The target is a DUF1566 domain-containing protein from Undibacterium: MTIAQMTATPAATAASAISTLLTTIAIPRIDTFLAEHGGIFAGIVAGENDAPDYFLIHATSDHELFDIDWHNSVEAAQAPINGLTDWSLPTRREARLLAINCRDSFDLDSLYWTSEQNALIVGYAWMQSFLYGGQGYNHKSFKYRARAVRRVFIIQ

The starting design is an 87-residue minibinder: MDEERLKKIQEKYVELQDKVYEKYPDFKKSGKLFKVDEKTKKKVVEKFGIKDSPELAEYLNGFVADSDDPDEAEEALKKLEEIVKEL

Structure prediction before any mutation:
Amino acid sequence: MTIAQMTATPAATAASAISTLLTTIAIPRIDTFLAEHGGIFAGIVAGENDAPDYFLIHATSDHELFDIDWHNSVEAAQAPINGLTDWSLPTRREARLLAINCRDSFDLDSLYWTSEQNALIVGYAWMQSFLYGGQGYNHKSFKYRARAVRRVFIIQ
Amino acid sequence: MDEERLKKIQEKYVELQDKVYEKYPDFKKSGKLFKVDEKTKKKVVEKFGIKDSPELAEYLNGFVADSDDPDEAEEALKKLEEIVKEL
Repeated sequence: MTIAQMTATPAATAASAISTLLTTIAIPRIDTFLAEHGGIFAGIVAGENDAPDYFLIHATSDHELFDIDWHNSVEAAQAPINGLTDWSLPTRREARLLAINCRDSFDLDSLYWTSEQNALIVGYAWMQSFLYGGQGYNHKSFKYRARAVRRVFIIQ
Repeated sequence: MDEERLKKIQEKYVELQDKVYEKYPDFKKSGKLFKVDEKTKKKVVEKFGIKDSPELAEYLNGFVADSDDPDEAEEALKKLEEIVKEL
């Protein structure tokens, strides 16, 4: 147990060994294709409440949705991709992670729909920009891009 | 917090967006400002410290929208109103 924990005193040697072990644990490289997960690894999202943490996986660009309004994008993002059926639009939190970790995998000249509606302004939904990573809301009838994600939950 | 206050701020933001879309239709489609003339860009840089058209577009797309705090959102809206006046 102590070897698995980082400490700063006589266990500095043990902490160094634990750090070495932790740094050698293979974690997929951000923004690389994971065949077993049907898409590209975008990082780990913290689960909320009692939900587990999960890998966020974004679809490859050949499955990108173009010129699509929000309502149709919600439905179209659920289409099966690579034999998997749990795809959907990213939440705002997930889209921010995509913008941080996977910016260059998205079209910097386009806006992308998220799954979230504006709670205060009827008829509006949230968008992600990848150029500088900002988020805004636009009328659901506007046509933008969308890219599906899926979640691979980690048993802890 | 004050959801009615935040709603009114967001409604005004939508009105400002509509004004920008009317003048810059490409912004509506893409979220980018392609055709802001150099004189206007210099004025915006000098007055607000906004350095280029992509940064200006970021303000127009999301500055007010990113805040759930009515005080922050109102302050951002007032700044956005001043920016839109220069466009």

Binder helix 1 runs along target L120, I121, Y137 and N138. Helix 2 and the following loop reach target F142, Y144 and D109, while helix 4 lies against target W126 and Y132. Every structure and binding verdict here comes from computation, not measurement. Each design adds mutations to the template, the best binder so far.

How would you characterise the impact of F63Y+S67A on the bound state?

It is predicted to be stabilised, and this design becomes the template. In helix 4, F63 has no steady contact, whereas Y63 grazes target Q135 and G136. Loop position 67 stays clear of the target, and binder P54 leaves target Y132. These small changes do not explain the gain.

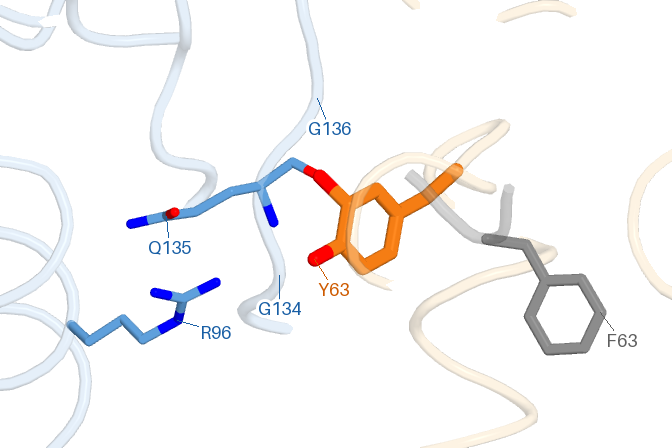
F63Y beside target Q135 and G136, with the old side chain gray, the new one orange and target residues blue. Here and below, any dashes link polar atoms that lie close in one sampled model; a bond that most other predictions lack is treated as absent in the text.

Is it true that Q17M+P54N+D66N would leave binding unaffected?

No, predicted binding rises sharply, and all three mutations join the template. In helix 4, N66 trades salt bridges with target R92 and R96 for hydrogen bonds to R92 and the Q135 backbone, plus contact with W126. Previously idle position 54 now meets target L131. In helix 1, M17 gives up hydrogen bonds to target Y137 and N138. A neutral amide may suit the partly aromatic site around 66, though no mutation is tested alone.

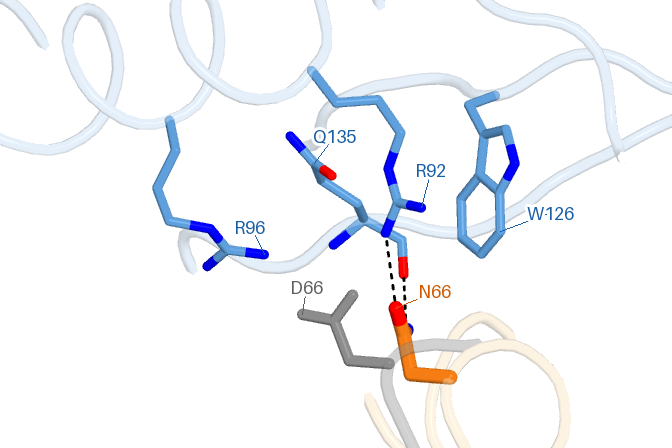
D66N among target R92, R96, W126 and Q135.

Does E3R+Y21A+N61Q raise, lower or preserve binding?

It lowers predicted binding greatly. R3 still touches target L120, but A21, also in helix 1, loses the tyrosine's contacts with target N138 and F142. In helix 4, the longer Q61 hydrogen-bonds to target S129, abandoning M127 and Y132. Either loss could matter.

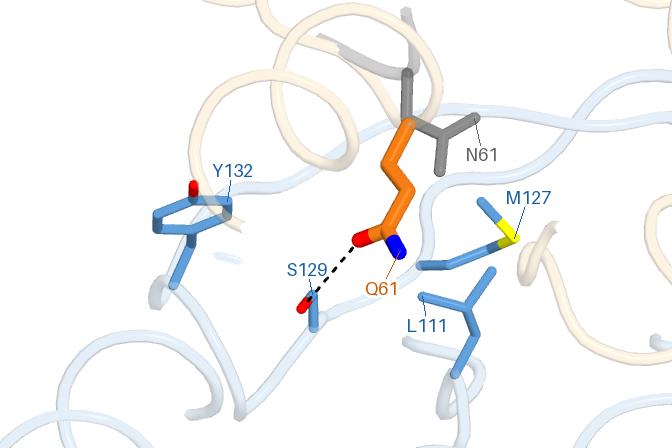
N61Q near target M127, S129 and Y132.

Is L6G+N61E+A65S an upgrade over the template?

No, it is a large predicted downgrade, with no reliable placement on the target. Glycine removes the helix 1 side chain that meets target L120. E61 brings charge beside target M127, and S65 puts a hydroxyl where alanine rests against target W126 and Y137. Each plausibly disturbs a nonpolar contact.

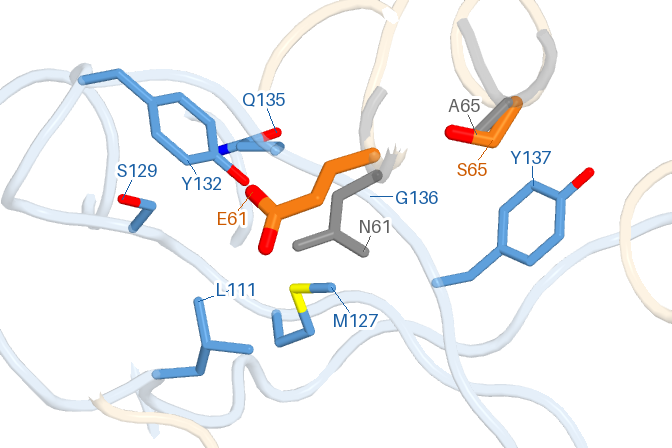
N61E+A65S, laid onto the template's pose, near target M127, Y132 and Y137.

Does binding rise after N54E+E58D?

No, it is predicted to fall. In helix 4, position 54 switches from target L131 to Y132, while the shorter D58 only skims the Y132 ring that glutamate leans on. Binder N61 also loses its hydrogen bond to that tyrosine, suggesting a looser fit around it.

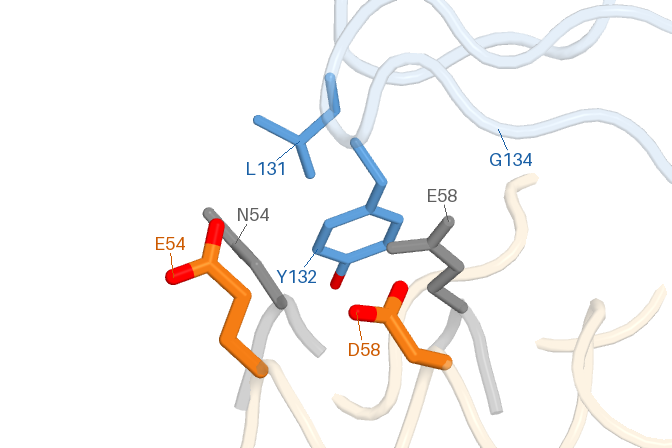
N54E+E58D beside target L131 and Y132.

What does Q10L+K28V+K29R do to the bound state?

The modelled complex is strongly destabilised, and the binder shifts. L10 retains target I121 and Y137 but loses L120 and the hydrogen bond to N118. In helix 2, V28 keeps target F142 without the backbone hydrogen bond to Y144, and R29 loses lysine's salt bridge to target D67. Keeping the positive charge does not preserve that pairing here.

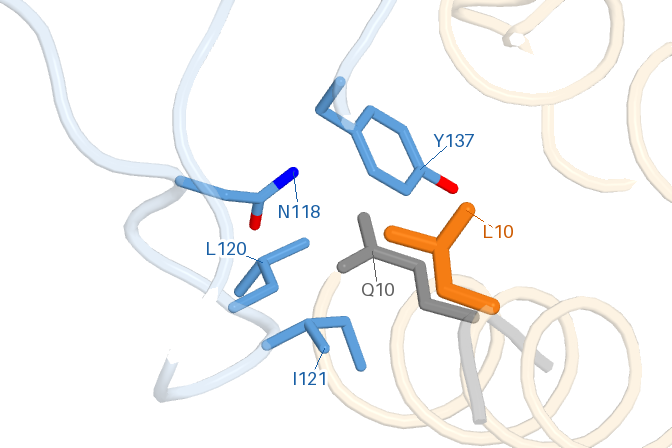
Q10L among target N118, L120, I121 and Y137.

Would G31A+A65K leave binding unaffected?

No, predicted binding drops steeply and the binder moves. Loop position 31 touches the target around L111 only lightly, before and after. K65 loses alanine's contacts with target W126 and Y137, perhaps because a long, charged chain cannot nestle against those rings.

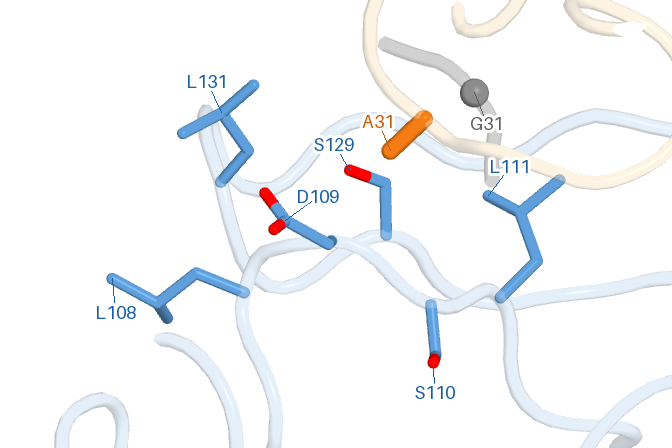
G31A near target D109, S110 and L111.

Is binding raised, lowered or preserved by K28M+K32V?

It is lowered greatly in the prediction. M28 keeps lysine's contacts with target F142 and Y144. Loop residue V32 touches target L131 and Y132 but cannot form the salt bridge to D109, making that lost charge pair the likelier cause.

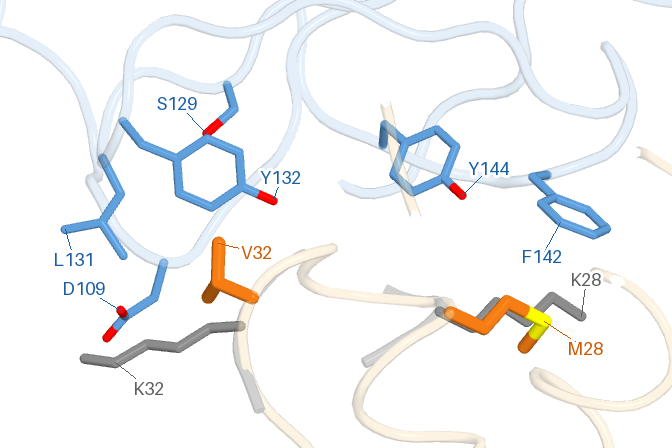
K28M+K32V with target D109, L131, F142 and Y144.

Does Q10L+K32E improve on the template?

No, it is computed to be far worse. L10 holds target L120 and I121 but loses N118 and Y137. E32 still meets target L131, yet replaces the positive partner of target D109 with a negative charge, which may be repelled.

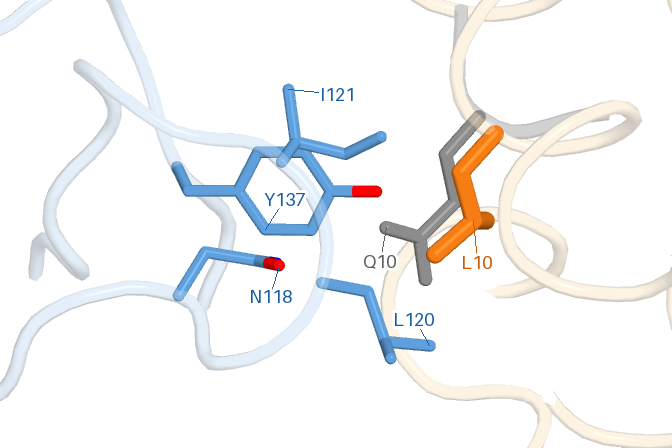
Q10L beside target N118, L120, I121 and Y137.

Will binding rise with K7Y+A65M?

No, predicted binding falls heavily, and the binder's position becomes uncertain. Y7 puts a ring where helix 1 lysine touches target L120. M65 is nonpolar but much larger than alanine, so it may crowd target W126 and Y137.

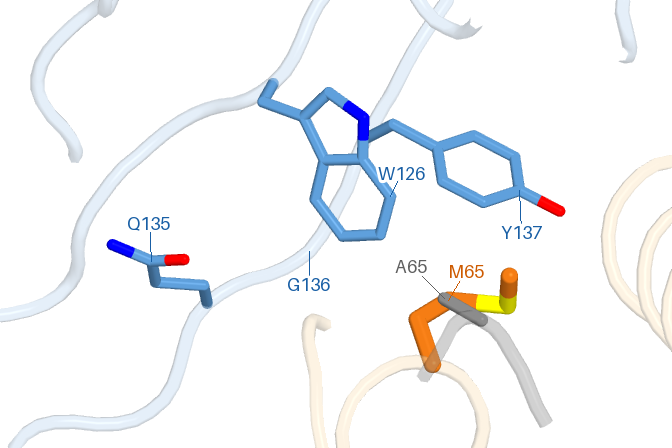
A65M near target W126 and Y137.

How does Y21F+K32I affect the bound state?

It is predicted to be greatly destabilised, with no trustworthy arrangement of the pair. F21 lacks the hydroxyl available for hydrogen bonding to target N138, and I32 lacks the charge that pairs with target D109. Nonpolar bulk seems a poor substitute for these polar links.

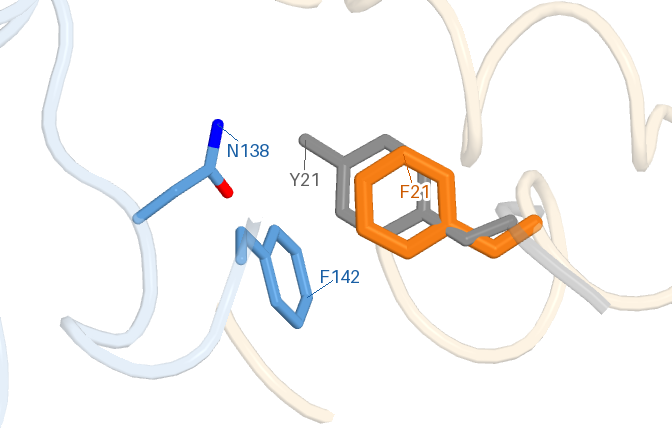
Y21F, laid onto the template's pose, beside target N138 and F142.

Is it true that E3Q+Y13R+N61H leaves binding unaffected?

Yes, predicted binding is essentially unchanged, and the template stays. Q3 loosens its contact with target L120, while R13 lies against target Y137 as tyrosine does. H61 keeps target M127 and the hydrogen bond to Y132, and adds L111, so histidine appears able to do asparagine's job. Binder Q10 moves its hydrogen bonding from target N118 to Y137, suggesting that the N118 link is replaceable.

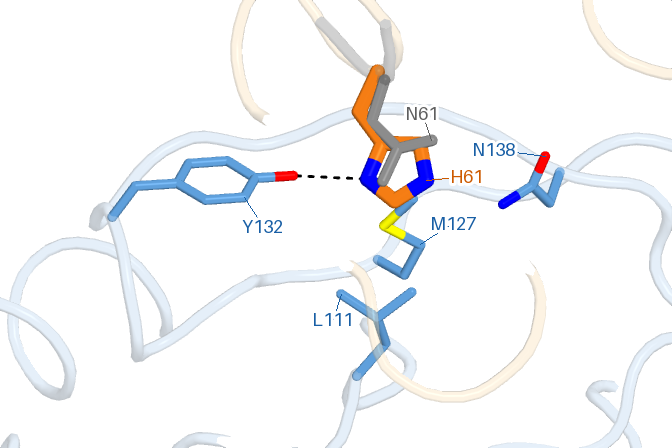
N61H among target L111, M127 and Y132.

Does S30N+E58V+N66K raise, lower or preserve binding?

It lowers modelled binding sharply, and the binder is displaced. Position 30 in helix 2 drifts from around target D109 toward D67 and K143. V58 retains target Y132. K66 loses both of asparagine's hydrogen bonds and its W126 contact, possibly repelled by target R92 and R96.

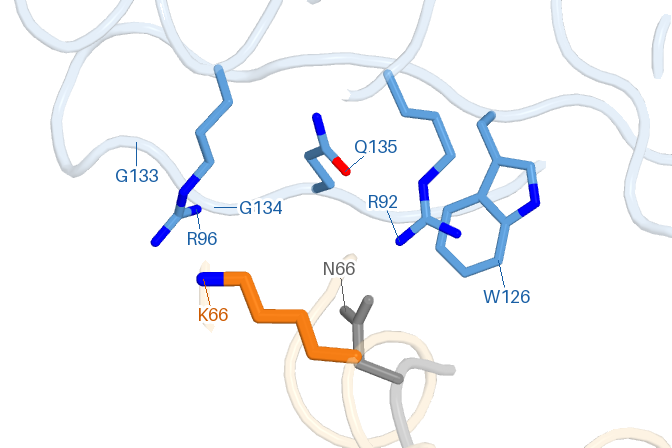
N66K near target R92, R96, W126 and Q135.

Is Q10A+N61Q an upgrade?

No, it is a major predicted downgrade, with the binder repositioned. A10 loses glutamine's whole cluster of contacts and merely brushes target L21, while Q61 has no steady partner. Binder L6 and K7 also leave target L120, consistent with Q10 helping to seat helix 1.

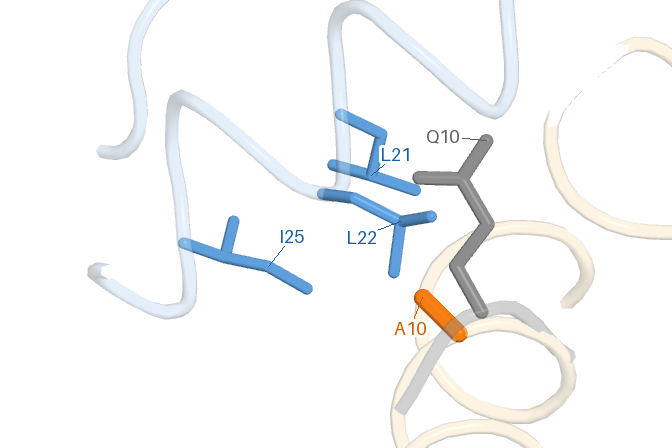
Q10A near target L21, L22 and I25, with the old binder laid onto the new pose.

Does binding rise after K7S+Q10N+Y13W?

No, it is expected to fall a long way, and no dependable binding position emerges. S7 and N10 shorten side chains that reach target L120, while W13 enlarges the one against target Y137. Keeping an amide at 10 and a ring at 13 is not enough in this combination.

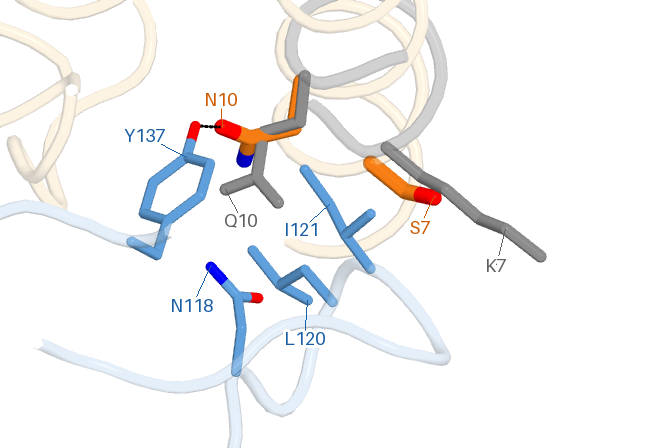
Q10N+K7S near target N118, L120, I121 and Y137.

How would you characterise the effect of L6R+Y13P+N66D on the bound state?

It is severely destabilised in the prediction, leaving the placement unresolved. R6 brings charge to target L120, P13 probably distorts helix 1 beside target Y137, and D66 restores the starting aspartate near target R92. Their separate effects cannot be distinguished.

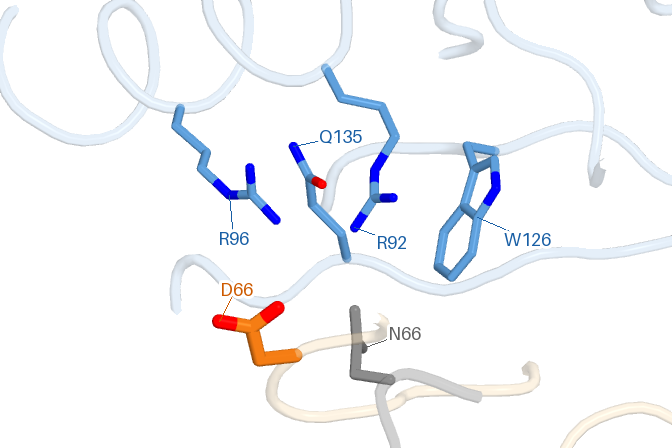
N66D beside target R92, R96, W126 and Q135.

The best design overall carries Q17M+P54N+F63Y+D66N+S67A. It has a confidently modelled interface and is predicted to bind far better than the start.

Its sequence is: MDEERLKKIQEKYVELMDKVYEKYPDFKKSGKLFKVDEKTKKKVVEKFGIKDSNELAEYLNGYVANADDPDEAEEALKKLEEIVKEL

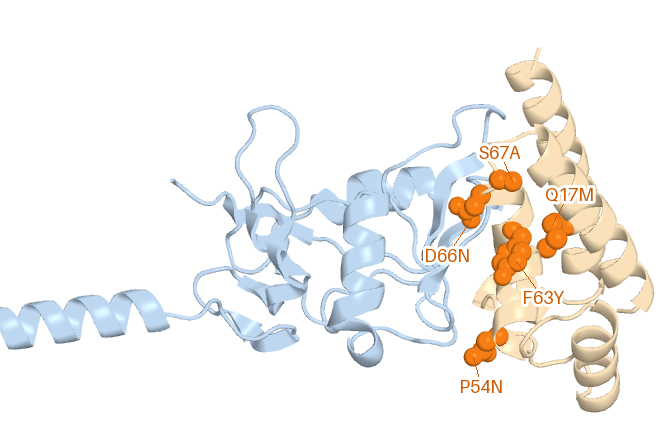
The final complex, with the target pale blue, the binder pale orange and side chains that differ from the start as orange spheres.

What does this target want from a binder?

The predictions favor a helix 1 that covers target L120, I121 and Y137 with L6, K7, V14 and a long, polar Q10, and reaches target N138 and F142 with Y21. They favor lysines at 28, 29 and 32, the latter two pairing with target D67 and D109. In helix 4, they favor N54 and E58 beside target L131 and Y132, asparagine or histidine at 61 to hydrogen-bond with Y132, a small nonpolar A65 against target W126 and Y137, and a neutral N66 by target R92.

Because mutations come in groups, the cautions are inferences: avoid replacing Q10 or Y21, removing the positive charge at 32, enlarging A65, charging position 66 or putting helix breakers into helix 1.